# Side-chain mutations in a nanobody against an FkbM methyltransferase domain protein

The target is a methyltransferase FkbM domain-containing protein from Micromonosporaceae.

Target sequence: MERMRLPNGYDVMQLNAGETSLMYRNIVTGRAYLQHGVTLTPGGTVFDVGANVGVASLFFHWEAASRVFAFEPAPRCYQALAANFAEHRIRGAAYPFALSDRPGRAVLTNYPQITAMTSFHADRGYDEQLTRAFLANSGFDTDDIEEMVADRHDSETLTCELRTFSEVADELDGEPIDLLKINVEKAEVEVLRGIAERHWPTIRQVVVQLHDIGGRLHELRQELTERGYRVGVAQDPLLTGTDIFELFAVRPTGGAR

Starting nanobody, numbered sequentially along the chain: EVQLVESGGGVVQPGGSLRLSCAASGFTFEFILEYWYRQAAGIERELIARIDDYGVTEYVDSVKGRFTISRDNSENTMYLQMNSLRAEDTGLYYCAKHIPLGPFAIFKIWGQGTLVTVSS

A model of the two together, with the target as the first chain:
């Protein structure tokens, strides 16, 4: 891992400067997680699920002095994440395990050239089609797209530990969660299924990048609405025609009932 | 076709200066990061300078204070100004640029290289 200077003047430990710069553009400059009424409470607790090297965790730390609990099962990403927590003195903790619907172990498919696509549910054909759609929406022609996609999705496998959201939340004695951010490449429903009924009332806001596989978008939107969240749905214009959406769920902060 | 083309290499005496250029074609979007690498005979290609889309620059220690990376978005061109050249700066100089493949993924495009020779 290497040190990199960010546009805001802070340093970050990272594995791929291009990926980190893109994450900075989207998360810090574009404020991707603070859309559709999602806000950060100063000093509030945030779960950063799928933290990668920690650009989102850093953003929450800088923006609101959040107490951040970050989860990243890929060992090289976790090492950078932990270094960023230590150097920036982020309140909270970084964990080398994934959140899922049960404790255990699982095989994680890692894409060394595209670490952000690392997944428990890898499907090379599906993953390549997402890349093709993005490039086509970006204006590349077919011949250029095929050259760019070739051999980019070579993968390796890793074994990692699983925990549930509720196991971690119990260690925090039911502390209120200001924001649960989930970006875990097709495993997002498993993360949500790991939340026990007793913990749902403690979660004020949820942001999920969702792969709408098998109608998940409609079902999750309906479930969150039934739990009392106001739900917004968005799609990146460069992902038009794909199954990838962002959900933003906010409990009314209540004023008058 | 997406292409990067370097120019401005050549032969120069120690203490001299050169300005390398890297022109891009076939693109209608901004690059995320832009780079200069060099490769001396028999060794691996070395990153020497980079610039992001906000203008933040970074250099390896061996060129810091002597080399300056810059970009001109109106000409879709990146530059490397090389001053106080030394014999150890001799090598093949490559530009590279990162483009998005997705909201989280990137692809690096390489140029063909331009030769810089600092006479000994």
């Amino acid at each position: 891992m290497e040190r990199m200077r960010l546009p805001n003047g802070y340093d970050v430990m990272q594995l791929n400067a291009g990926e980190t710069s893109l994450m900075y553009r989207n998360i810090v400059t574009g404020r991707a997680y603070l859309q559709h009424g999602v806000t950060l409470t100063p000093g509030g607790t945030v779960f950063d699920v799928g933290a990668n090297v920690g650009v989102a965790s850093l953003f929450f730390h800088w923006e609101a002095a959040s107490r951040v609990f970050a989860f990243e099962p890929a060992p090289r990403c976790y090492q950078a994440l932990a270094a960023n927590f230590a150097e920036h003195r982020i309140r909270g903790a970084a964990y080398p395990f994934a959140l899922s619907d049960r404790p255990g172990r699982a095989v994680l498919t890692n894409y060394p050239q595209i670490t952000a696509m690392t997944s428990f549910h890898a499907d090379r054909g599906y993953d390549e089609q997402l890349t093709r759609a993005f490039l086509a929406n970006s204006g590349f022609d077919t011949d250029d797209i095929e050259e760019m996609v070739a051999d980019r999705h070579d993968s390796e496998t890793l074994t990692c530990e699983l925990r549930t959201f509720s196991e971690v939340a119990d260690e925090l004695d039911g502390e209120p969660i200001d924001l649960l951010k989930i970006n875990v490449e097709k495993a997002e429903v498993e993360v949500l299924r790991g939340i026990a009924e007793r913990h749902w009332p403690t979660i004020r806001q949820v942001v999920v990048q969702l792969h709408d596989i098998g109608g998940r978008l409609h079902e999750l939107r309906q479930e969150l609405t039934e739990r009392g969240y106001r739900v917004g749905v968005a799609q990146d214009p460069l992902l038009t025609g794909t199954d990838i959406f962002e959900l933003f769920a906010v409990r009314p902060t209540g004023g008058a009932r | 076709e997406v292409q990067l083309v370097e120019s401005g290499g050549g032969v120069v005496q120690p203490g001299g200066s050169l300005r390398l250029s890297c022109a891009a074609s076939g693109f209608t979007f901004e690059f995320i990061l832009e780079y200069w690498y060099r490769q001396a005979a028999g060794i691996e290609r070395e990153l020497i300078a980079r610039i992001d889309d906000y203008g933040v620059t970074e250099y390896v220690d061996s060129v810091k204070g002597r080399f300056t990376i810059s970009r001109d978005n109106s000409e879709n061109t990146m530059y490397l100004q090389m001053n106080s050249l030394r014999a150890e700066d001799t090598g093949l100089y490559y530009c590279a640029k990162h483009i998005p493949l997705g909201p989280f993924a990137i692809f690096k495009i390489w140029g063909q290289g331009t030769l810089v020779t600092v006479s000994s």

The structures and outcomes here all come from computation rather than measurement.

## Trial 1: G102→W

With G102→W in CDR3, the binder's predicted affinity for the target falls, so the starting design remains the baseline. The glycine only grazes target L22 and F134. Tryptophan rests against target L22 and L239, but binder P103 loses its backbone hydrogen bond to target N26, and binder L101 and I106 each lose some packing. The indole probably makes room for itself at the expense of the surrounding loop.

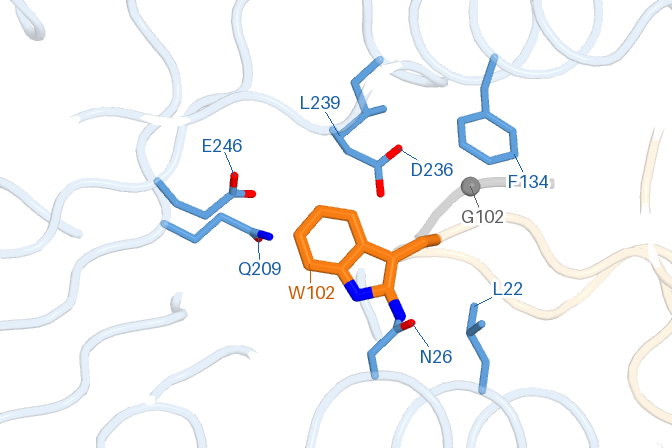
G102→W near target L22, N26, F134 and L239, with the old residue in gray, the new one in orange and the target's residues in blue. Here and below, any dashes link polar atoms that lie close in one sampled model; only those that persist from model to model count as bonds in the text.

## Trial 2: I32→Q

I32→Q in CDR1 is predicted to be unfavorable for binding, and I32 stays. Isoleucine lies against S21 and L22 on a target helix, whereas glutamine finds no lasting partner. A flexible amide seems a poor substitute for a compact hydrocarbon beside that leucine.

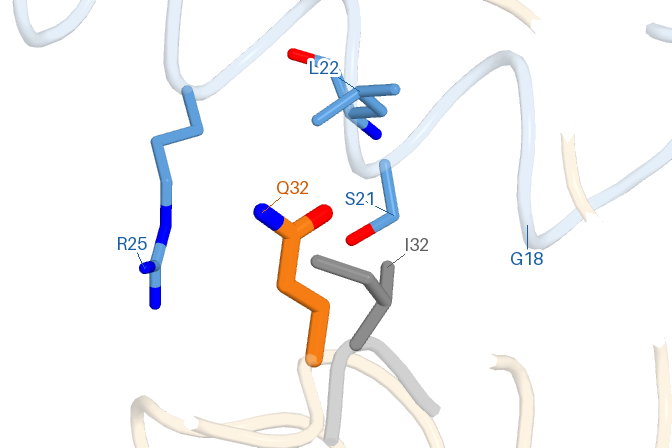
I32→Q with target G18, S21, L22 and R25.

## Trial 3: D53→Y

With D53→Y in CDR2, the binder is expected to grip the target about as well as before, and the baseline keeps D53. The salt bridge to target R25 gives way to tyrosine packing against the same arginine, while CDR3 gains some contacts and binder I99 leaves target M148. The new packing may roughly repay the lost charge pair.

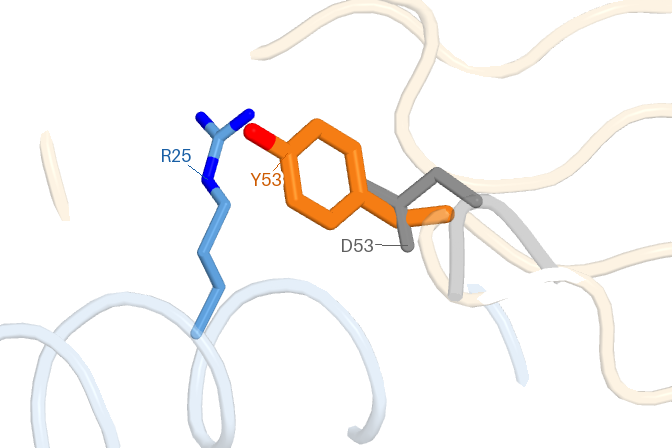
D53→Y beside target R25.

## Trial 4: Y35→R

Relative to the baseline, computed affinity decreases after Y35→R in CDR1, so Y35 is retained. Both side chains merely brush target A17 and G18, and elsewhere binder Y54 and F104 actually gain packing. The contacts do not explain this loss.

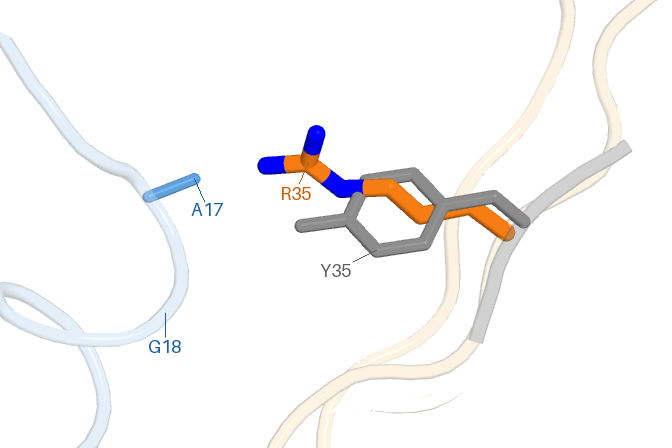
Y35→R beside target A17 and G18.

## Trial 5: R50→H

The thing to know about R50→H in CDR2 is that it weakens the modelled interaction, and it is dropped. Arginine skims target R3, M4, Q14 and A17, while histidine makes only a glancing contact with target S21. Binder T28 and F29 pick up target G139, but binder I32 and L33 come away from target A17, S21 and L22. R50 may therefore help seat CDR1 on that helix.

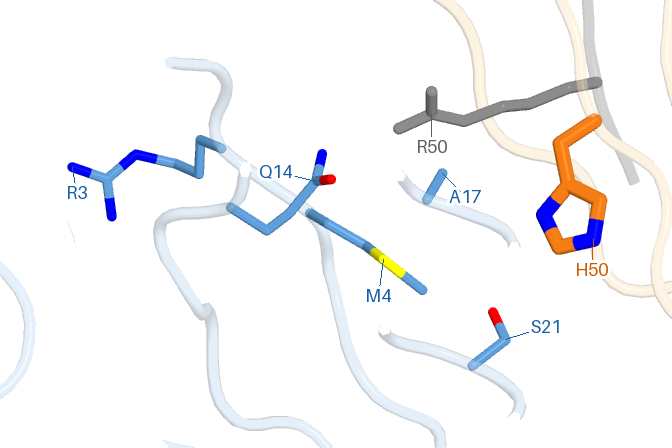
R50→H with target R3, M4, Q14, A17 and S21.

## Trial 6: L101→I

For L101→I in CDR3, the computed verdict is beneficial, and this variant becomes the baseline. Isoleucine keeps leucine's contacts with target T131 and L135 and adds target R152. Elsewhere, binder I32 reaches target R25, binder R50 forms a salt bridge with target E2, and the backbone of binder I106 hydrogen-bonds to target R152. The two side chains are the same size, so the gain plausibly comes from shape, with branching nearer the backbone settling the loop differently.

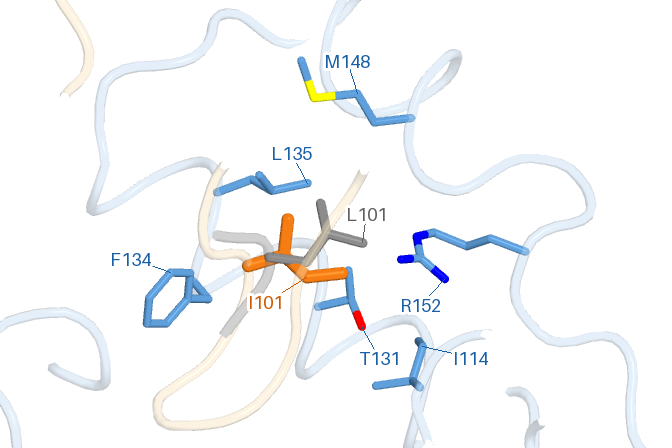
L101→I among target I114, T131, F134, L135, M148 and R152.

## Trial 7: G102→L

With G102→L, predicted affinity falls, and the glycine stays. Leucine turns a faint contact with target F134 into real packing, while binder L33 loses target G18. Both leucine and tryptophan add local contact yet fare worse, which suggests that the loop needs glycine's small size or backbone freedom just before binder P103.

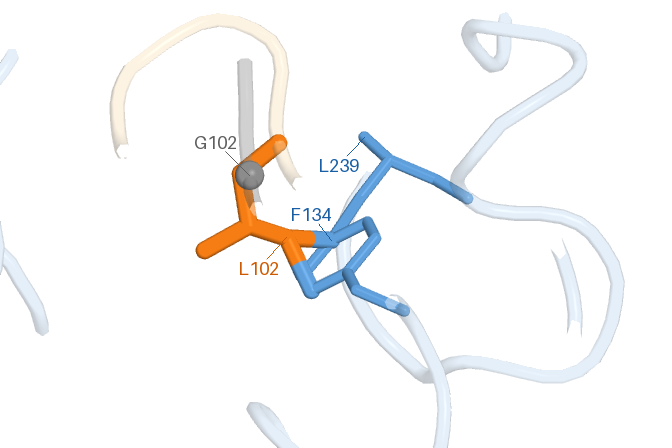
G102→L beside target F134 and L239.

## Trial 8: F104→I

F104→I in CDR3 is computed to be unfavorable and is not kept. In the baseline the ring nestles against M23, N26 and I27 of a target helix, whereas isoleucine only skirts target L22, A116, E185 and Q209. The salt bridge from binder R50 to target E2 also goes. The shorter, branched side chain probably cannot cover the surface that the ring does.

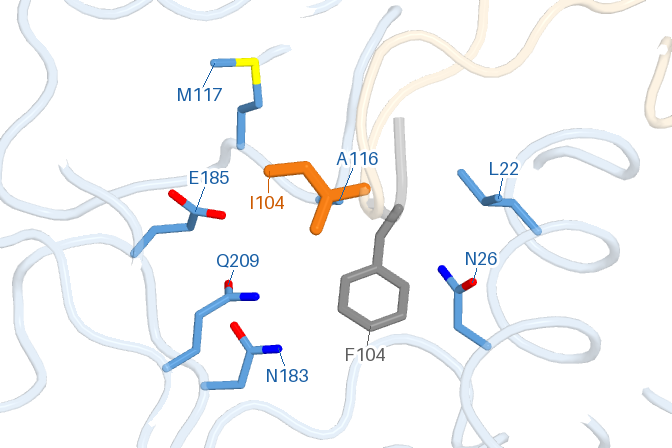
F104→I with target L22, N26, A116, E185 and Q209.

## Trial 9: Y54→S

With Y54→S in CDR2, the binder's predicted grip is about the same, and the baseline keeps Y54. Serine still touches target P7 but gives up tyrosine's packing on target Y24 and its hydrogen bond to target T29. Those contacts apparently contribute less than their appearance suggests.

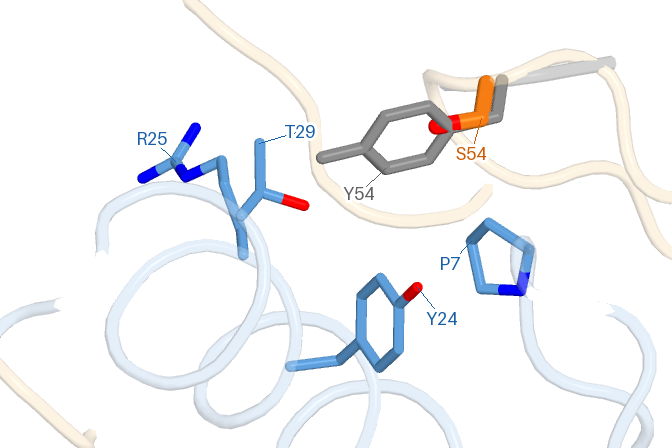
Y54→S with target P7, Y24, R25 and T29.

## Trial 10: I106→T

Modelled affinity increases following I106→T in CDR3, which joins I101 in the baseline. Threonine stays against target G18 and L22 but gives up the contact with target E19 and the backbone hydrogen bond to target R152. Among other shifts, binder F107 gains target I114 and T131, and the backbone of binder E1 hydrogen-bonds to target D144. A smaller, more polar residue may sit more comfortably near the acidic E19 and let its own neighbor settle in.

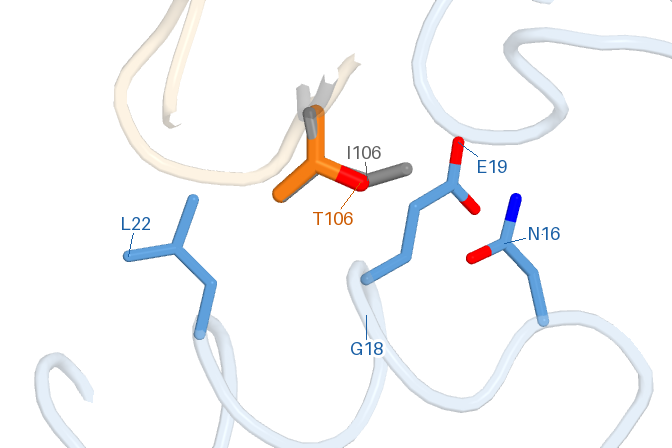
I106→T with target N16, G18, E19 and L22.

## Trial 11: T106→K

The main point about T106→K is that it greatly weakens the predicted interaction, so T106 stays. Lysine leaves target G18 and L22 for N16, E19 and Q113, and the residue makes hydrogen bonds to target N16 and P112. The whole binder shifts, and its E1 and Y54 lose contacts. The long, charged chain seems to fit only by displacing the binder from a better position.

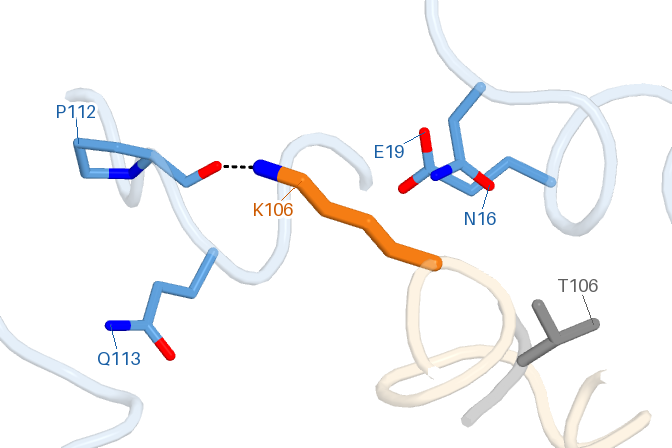
T106→K near target N16, E19, P112 and Q113, with the old binder laid onto the new pose.

## Trial 12: T106→M

The computed verdict on T106→M is strongly detrimental, and threonine again stays. Methionine touches target G18, E19 and L22, much as isoleucine does, while binder F107 loses target T131 and binder E1 loses its hydrogen bond to target D144. Since methionine is neutral, length rather than charge is the likely problem it shares with lysine.

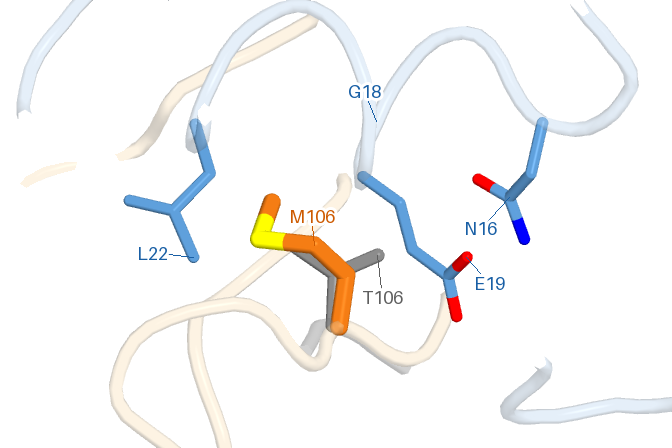
T106→M with target N16, G18, E19 and L22.

## Trial 13: H98→D

With H98→D in CDR3, predicted affinity rises, and D98 is carried forward with I101 and T106. Both residues lie against target G18, and the only new contact is between binder E58 and target M4, so the contacts explain little. G18 is near the start of a helix, where a negative charge is often favorable, and that may be what helps.

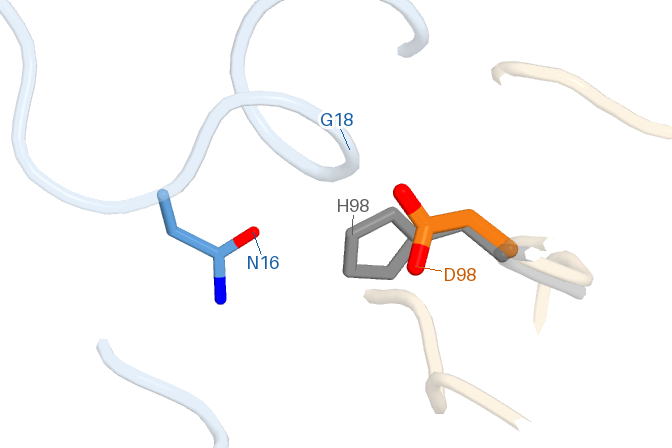
H98→D beside target N16 and G18.

## Trial 14: F107→Y

F107→Y in CDR3 has no appreciable effect on predicted binding, and F107 remains. Phenylalanine contacts target I114, T131, M148, V149 and R152. Tyrosine keeps only M148 and R152 and hydrogen-bonds to the latter, while binder K108 loses its backbone hydrogen bond to that arginine. The exchange appears to be about even.

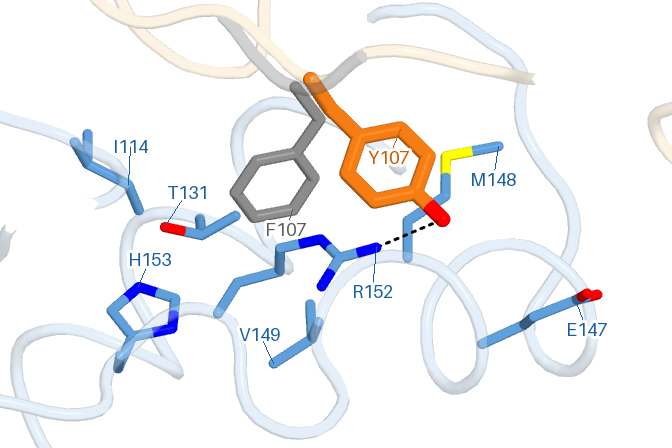
F107→Y among target I114, T131, M148, V149 and R152.

## Trial 15: F107→K

With F107→K, the modelled binder holds the target about as well as the baseline, which is unchanged. Lysine keeps target M148 and forms a salt bridge with target D151, although the ring's other contacts go and binder I101 loses its packing. The charge pair may compensate, so an aromatic ring does not seem essential here.

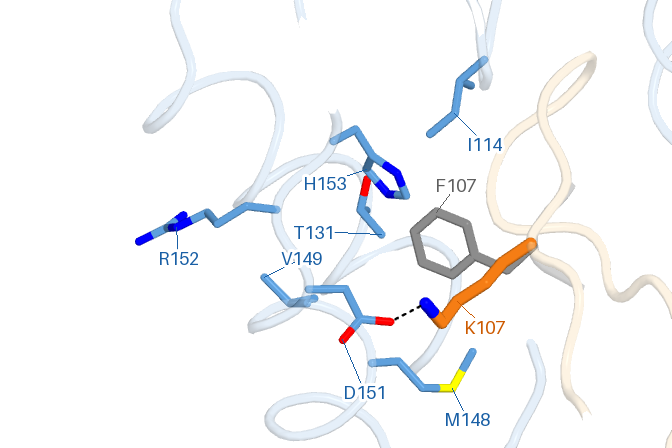
F107→K among target I114, T131, M148, D151 and R152.

## Trial 16: I99→V

Computed affinity is maintained following I99→V in CDR3, and the baseline keeps I99. Valine meets target F140 and M148 just as isoleucine does, so the extra carbon appears dispensable on this hydrophobic patch.

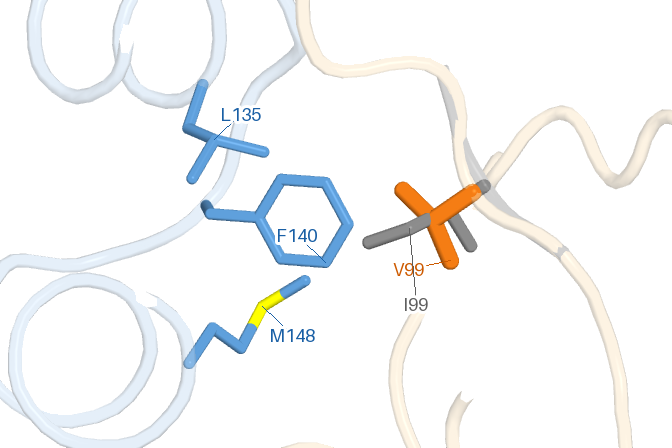
I99→V with target L135, F140 and M148.

## Trial 17: F29→M

F29→M in CDR1 leaves the predicted interaction essentially alone and is not adopted. The ring leans on target S138 and F140, whereas methionine makes no stable contact. Binder V2, F27 and I99 also cover target F140, which may make the loss easy to absorb.

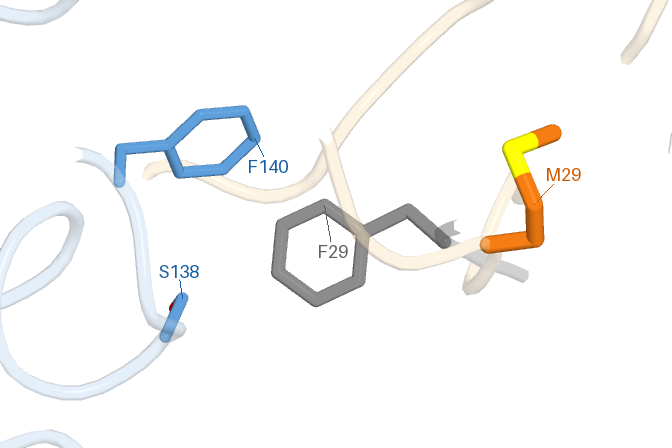
F29→M beside target S138 and F140.

## The design with L101→I, I106→T and H98→D

The best design overall carries these three CDR3 mutations and is predicted to bind far better than the start, with a confidently modelled interface.

Final sequence: EVQLVESGGGVVQPGGSLRLSCAASGFTFEFILEYWYRQAAGIERELIARIDDYGVTEYVDSVKGRFTISRDNSENTMYLQMNSLRAEDTGLYYCAKDIPIGPFATFKIWGQGTLVTVSS

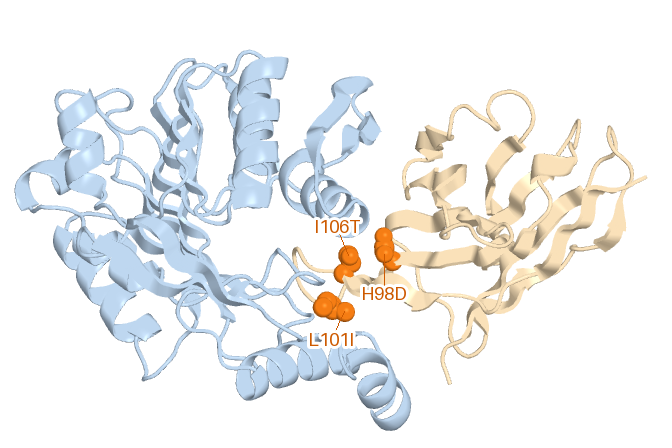
The whole final complex, with the target in pale blue, the binder in pale orange and binder D98, I101 and T106 as orange spheres.

## What this target wants from a binder

The predictions favor a CDR3 that fits closely against the target helix running from A17 to I27. On the binder, that means aspartate rather than histidine at 98, glycine at 102, phenylalanine rather than isoleucine at 104, and a short threonine at 106. Facing target T131 and L135, they prefer isoleucine to leucine at binder position 101. Outside CDR3, they favor keeping the binder's hydrophobic I32 against target S21 and L22, its R50 near target E2, and its Y35, even though that residue makes little contact.

Binder positions 29, 53, 54, 99 and 107 tolerate the replacements tried, one at a time, without a predicted gain. The mutations to avoid are bulk at 102, glutamine at 32, arginine at 35, histidine at 50, isoleucine at 104 and, above all, a long side chain at 106, whether charged or neutral.